Q: The target is acyl carrier protein 2 from Gammaproteobacteria, with this sequence: MDDIETRVRKLVAARFGVEECDIRLDSDFRNDFGAESLEVVELVMALEAEFGVEIADDDAERIETVRQAIDYLEEAVPT

The starting antibody Fv is: VH: QVQLQQSGAELVKPGASVKLSCKASGYGSFTTNIYWVKQRPGQGLEWIGEIDPGNGKTNFNEKFKSKATLTVDKSSSTAYMQLSSLTSEDSAVYYCTRGRIMGYWGQGTLVTVSA VL: DIQMTQSPASLSVSVGETVTITCRASENIGRYLAWYQQKQGKSPQLLVYAVHLLADGVPSRFSGSGSGTQYSLKINSLQSEDFGSYYCQHFSSGSTTFGGGTKLEIK

A: All structures and binding outcomes discussed here come from computation, and none has been measured.

Q: Numbering each chain sequentially, the first step makes S29A and T31N in CDR-H1 of the heavy chain (HC), and R31V in CDR-L1 of the light chain (LC). What happens?

A: The combination is predicted to weaken binding greatly. HC S29 has no stable contact, but HC T31 hydrogen-bonds to the backbone of target R15, and LC R31 lies against target M45 and forms a salt bridge with D57. Valine cannot supply that charge. The variant cannot be placed reliably, however, and no single mutation can be blamed.

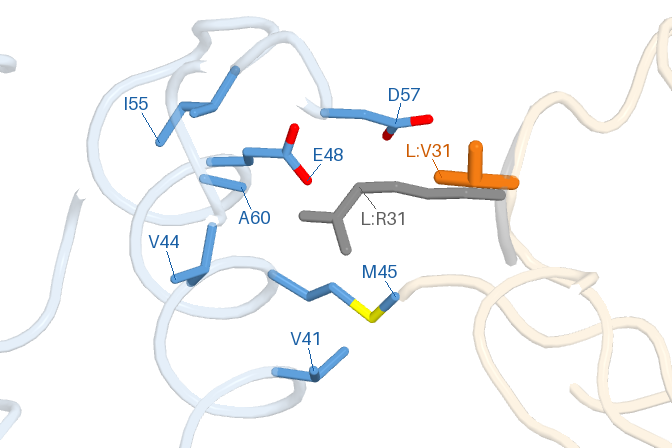
LC R31V overlaid on the earlier pose near target M45, E48 and D57, with the old side chain gray, the new one orange and target residues blue. Throughout, dashed lines are the polar contacts of just the one model drawn; the discussion ignores those that don't recur across predictions.

Q: What about HC Y27W, in CDR-H1?

A: It is predicted to be harmless, with no gain, so the starting design stays. The tyrosine only grazes target F16, V18 and F33, and tryptophan finds no lasting contact. Elsewhere, LC Y49 loses its hydrogen bond to the backbone of target L38, at no evident cost.

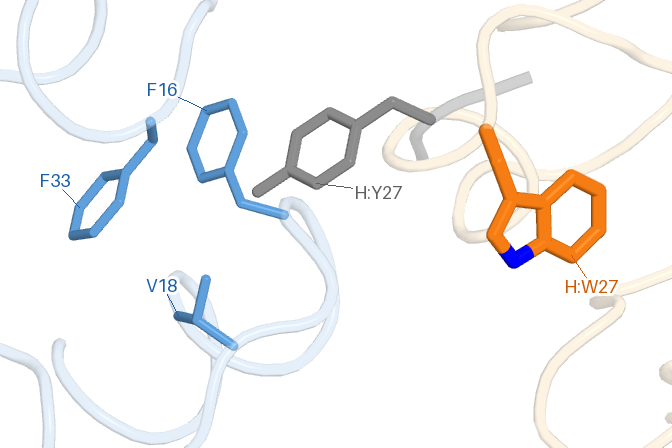
HC Y27W with target F16, V18 and F33.

Q: And LC Y32L in CDR-L1 with LC D56K in CDR-L2?

A: This pair is predicted to be very harmful. LC D56 sits near target E36, another acid, so lysine could in principle relieve repulsion. But LC Y32 rests on target M45 and hydrogen-bonds to E48, a bond leucine cannot make. That loss may matter, though the variant has no trustworthy pose to examine.

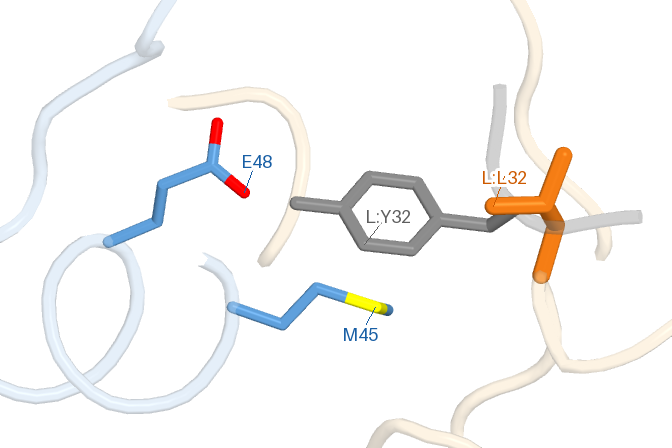
LC Y32L with target M45 and E48.

Q: How does HC Y27L fare alongside LC Y32K?

A: Together they are predicted to weaken binding. Neither new side chain keeps a stable contact. Lysine might seem suited to target E48, yet it replaces neither the tyrosine's hydrogen bond there nor its packing against M45. Since HC position 27 is peripheral, the LC mutation is the likelier cause.

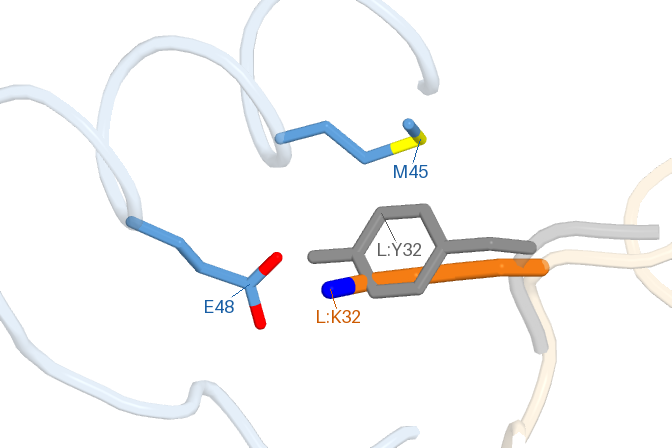
LC Y32K with target M45 and E48.

Q: What does HC R100A do in CDR-H3?

A: It is predicted to strengthen binding, and gives the best design so far. The arginine bonds to target E42 through its backbone, which alanine does equally well. Removing the long side chain may let the LC settle differently: LC R31 trades packing on target M45 for D57, LC Y32 leans onto E48, and LC A50 reaches V41. LC D56 is no longer close to target E36, while LC Y49 loses its hydrogen bond.

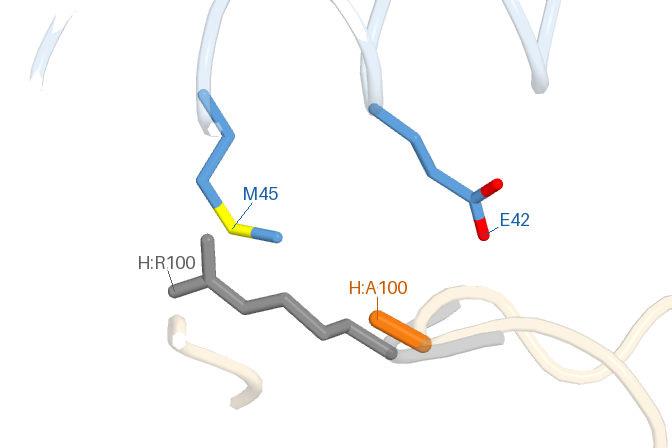
HC R100A with target E42 and M45.

Q: What follows from adding LC Y32F and the framework mutation LC Y49W?

A: They are predicted to weaken binding severely. Phenylalanine lacks the hydroxyl that bonds to target E48, and tryptophan may be too bulky where LC Y49 lies across target S37, L38 and V41. Both explanations are tentative, since no dependable pose emerges.

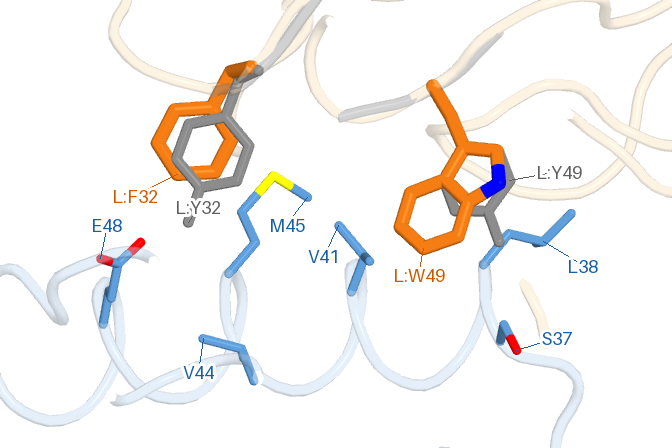
LC Y49W and LC Y32F overlaid on the earlier pose near target L38, V41, M45 and E48.

Q: Next, what about HC T32W in CDR-H1 with LC Y49I?

A: The pair is predicted to be helpful, and both carry forward. Threonine only brushes target R15, whereas tryptophan hydrogen-bonds to its backbone and spreads over R15, F16, E39, E42 and L43. HC T31 also engages target R15 more closely, and HC D52 gains a salt bridge to it. LC I49 keeps target L38 and V41 but gives up S37, and HC I101 lets go of E42. The tryptophan looks responsible, although this step cannot separate the mutations.

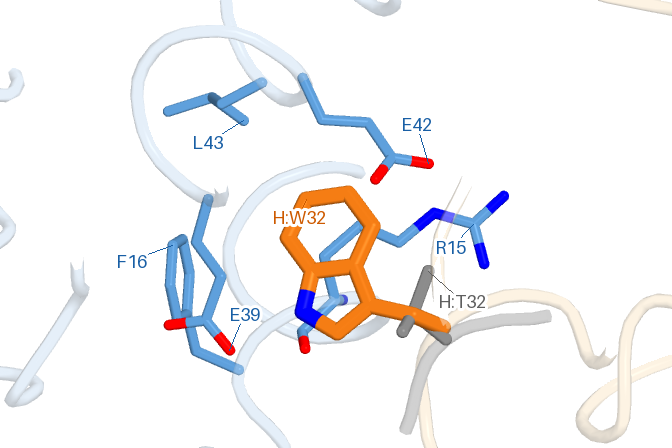
HC T32W with target R15, F16, E39, E42 and L43.

Q: Does HC Y27N change anything?

A: It is predicted to leave binding about the same, and is not adopted. The tyrosine skims target F16, G17 and V18, while asparagine holds no regular contact. This position seems to contribute little.

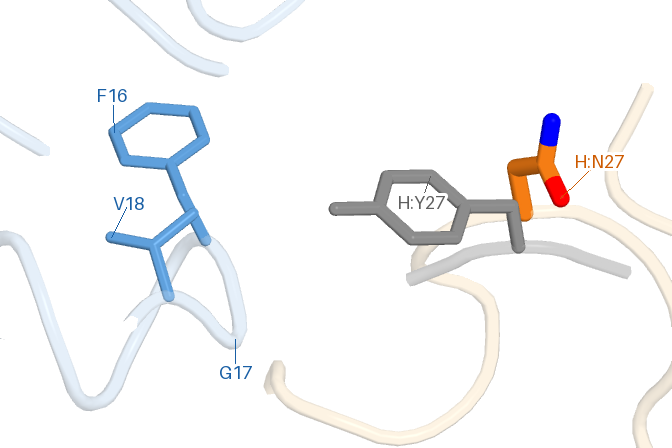
HC Y27N with target F16, G17 and V18.

Q: How about LC S93Y, in CDR-L3?

A: This mutation is predicted to be harmful. Serine makes only glancing contact with target M45 and A49. Tyrosine does settle against A49, so the contacts do not explain the decline.

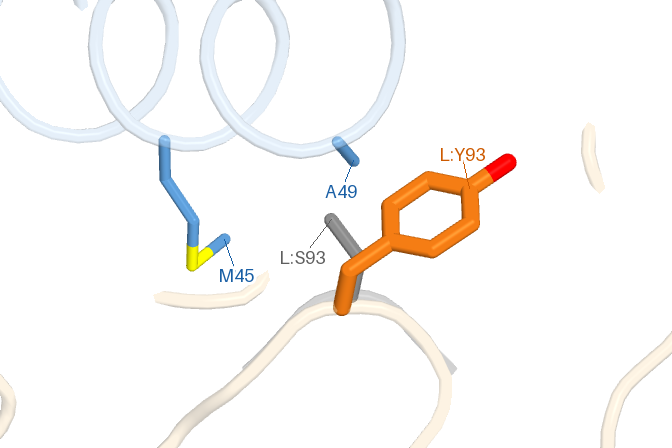
LC S93Y with target M45 and A49.

Q: And LC F91V, in the same loop?

A: On its own it is predicted to weaken binding. Phenylalanine covers target V41 and M45, while valine reaches only M45. HC I101 gains packing on target E42 and M45, and LC R31 a salt bridge to E48. These apparently fail to offset the losses, which include LC A50 against target V41, HC A100 against E42 and HC Y104 against E36.

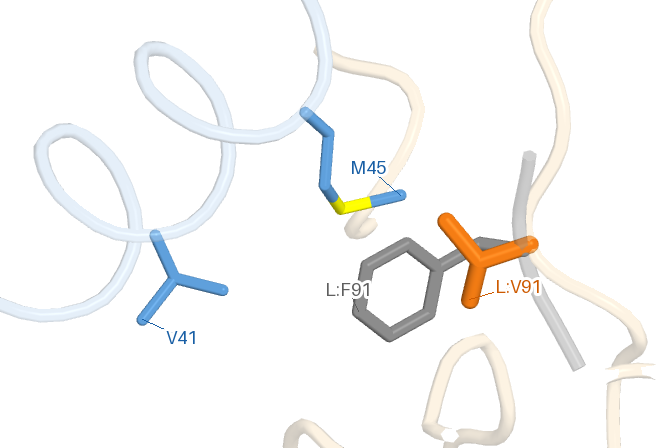
LC F91V with target V41 and M45.

Q: What comes of LC R31S with LC S92D in CDR-L3?

A: The two are predicted to weaken binding sharply. Serine loses the salt bridge and packing with target D57 and merely grazes M45, while aspartate gives up a faint contact with M45. Removing a positive charge and adding a negative one probably suits this acidic surface poorly. HC T31 also slips from target R15 toward F16 and G17, and HC W32 loses L43.

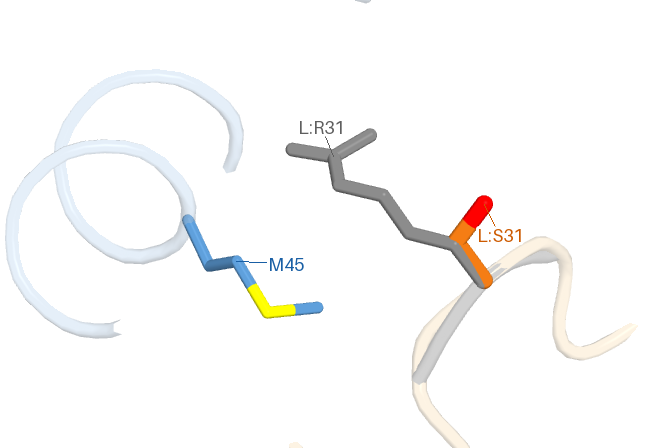
LC R31S near target M45, with the old binder overlaid on the new pose.

Q: What if HC W32T restores the original threonine?

A: The reversal is predicted to be highly harmful. The tryptophan's broad contact shrinks to a brush with target R15, and the pose shifts. HC D52 loses its salt bridge and HC T31 its closer hold on that arginine, though HC I101 regains target E42. Because LC I49 stays, this isolates the tryptophan's contribution.

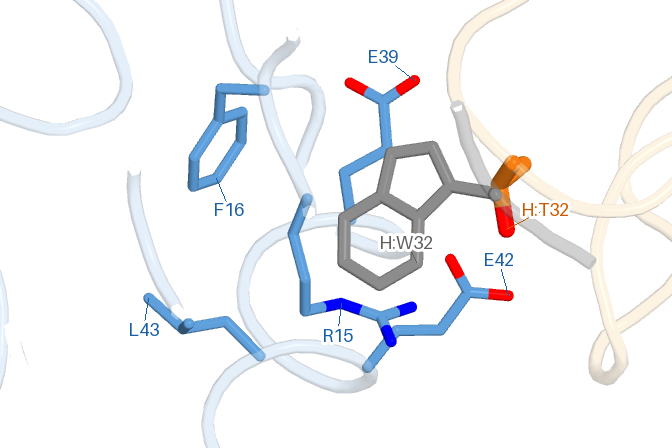
HC W32T with target R15, F16, E39, E42 and L43.

Q: How do HC W32Y, LC I49F and LC S93E work together?

A: The set is predicted to weaken binding. HC Y32 keeps target E39 and E42 but loses R15, F16 and L43, and the supporting contacts of HC T31 and HC D52 with R15 go too. LC F49 adds target S37, and LC E93 forms a salt bridge with R15 and lies against A46 and A49. Those gains plausibly cannot replace the tryptophan, though the effects are entangled.

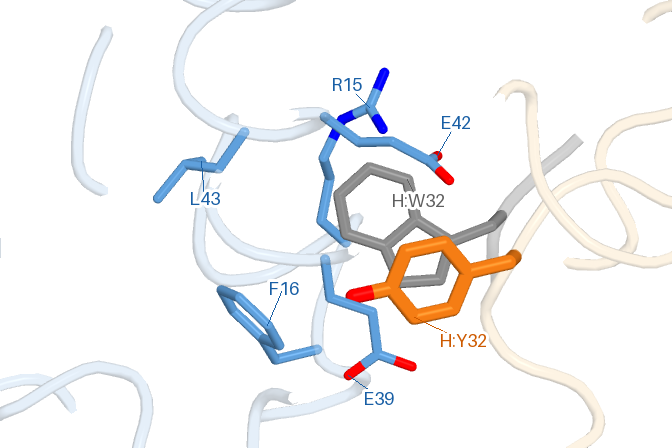
HC W32Y with target R15, F16, E39, E42 and L43.

Q: What happens when HC Y27N, LC F91V and LC S93Y are combined?

A: Together they are predicted to strengthen binding, and all enter the best design so far, although none helps alone. LC Y93 now hydrogen-bonds to target E42 and covers M45 and A46 as well as A49. LC V91 keeps target M45, and its smaller size may give the tyrosine room. HC I101 recovers its packing and backbone bond with target E42, and LC R31 adds a salt bridge to E48. HC N27 has no lasting contact, so its role is unclear.

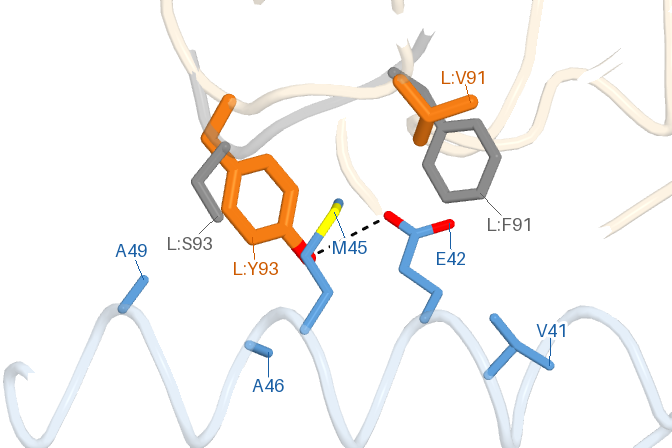
LC S93Y and LC F91V with target V41, E42, M45, A46 and A49.

Q: And HC W32L on that background?

A: It is predicted to weaken binding greatly. Leucine touches only target R15 and cannot hydrogen-bond to its backbone. Once more HC D52 loses its salt bridge and HC T31 loosens. A hydrophobic side chain alone seems insufficient without the indole's breadth and hydrogen-bond donor.

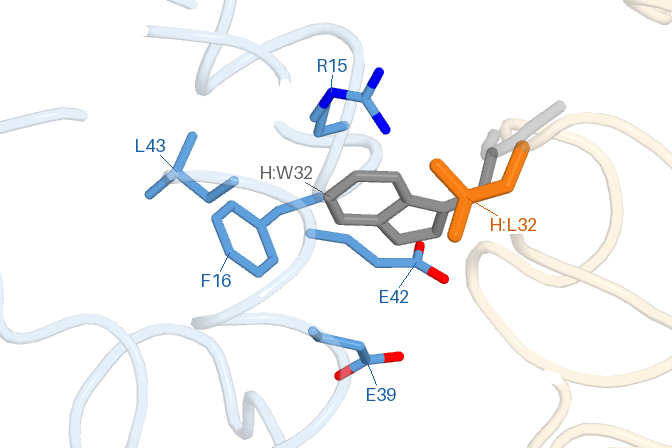
HC W32L with target R15, F16, E39, E42 and L43.

Q: What about HC G99Q and HC Y104P in CDR-H3, with LC V91L?

A: This combination is predicted to be very harmful. Proline removes the hydrogen bond and packing of HC Y104 with target E36. Replacing a glycine that just reaches target E42 could distort the loop, and leucine could crowd target M45. With no credible pose, these remain guesses.

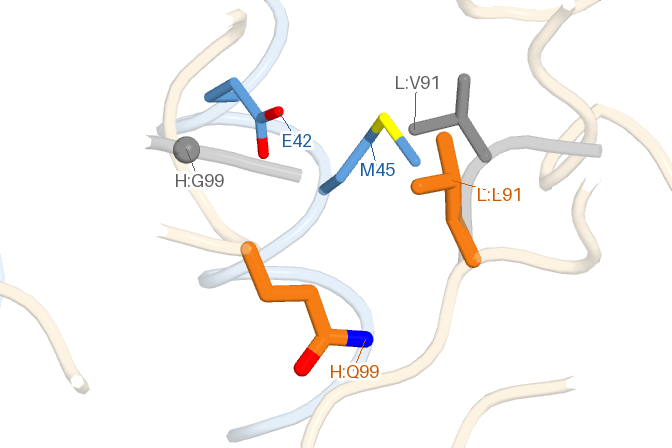
LC V91L and HC G99Q with target E42 and M45.

Q: What does LC I49Y do, restoring the framework tyrosine?

A: It is predicted to be helpful and is kept. Isoleucine contacts target L38 and V41; tyrosine also covers S37 and hydrogen-bonds to the backbone of L38. This suggests that LC Y49I was a cost masked by HC T32W.

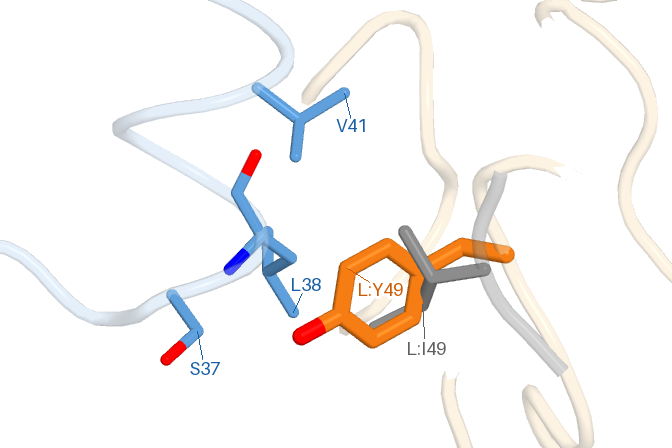
LC I49Y with target S37, L38 and V41.

Q: Which design is best overall?

A: The one just described, which carries HC Y27N, T32W and R100A with LC F91V and S93Y. It is predicted to bind far more strongly than the start, with a confidently modelled interface. Its sequence is: VH: QVQLQQSGAELVKPGASVKLSCKASGNGSFTWNIYWVKQRPGQGLEWIGEIDPGNGKTNFNEKFKSKATLTVDKSSSTAYMQLSSLTSEDSAVYYCTRGAIMGYWGQGTLVTVSA VL: DIQMTQSPASLSVSVGETVTITCRASENIGRYLAWYQQKQGKSPQLLVYAVHLLADGVPSRFSGSGSGTQYSLKINSLQSEDFGSYYCQHVSYGSTTFGGGTKLEIK

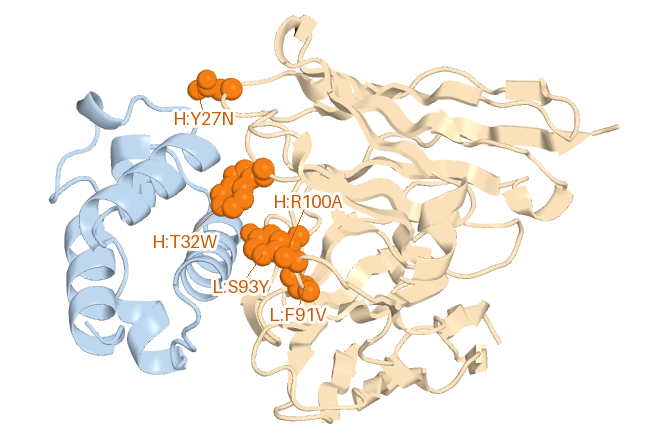
The final complex, with the target pale blue, the binder pale orange and side chains that differ from the start as orange spheres.

Q: What does this target want from a binder?

A: The predictions favor tryptophan at HC 32, spanning the target's R15, F16, E39, E42 and L43, with HC T31 and HC D52 also holding R15. The target's acids take charged or hydrogen-bonding partners: HC R98 for E39, HC Y104 for E36, LC R31 for E48 and D57, and the backbones of HC A100 and I101 for E42. At HC 100, small alanine is preferred to arginine.

Tyrosines suit the target's mixed polar and hydrophobic helical surface, with LC Y49 over S37, L38 and V41, and LC Y32 over M45 and E48. LC Y93 reaches target E42, M45 and A46, but is favored only in the combination that includes LC V91. HC 27 appears tolerant.

The clearest thing to avoid is a smaller side chain at HC 32. Replacing LC R31, LC Y32 or HC Y104 also looks risky, although those changes appear only alongside other mutations.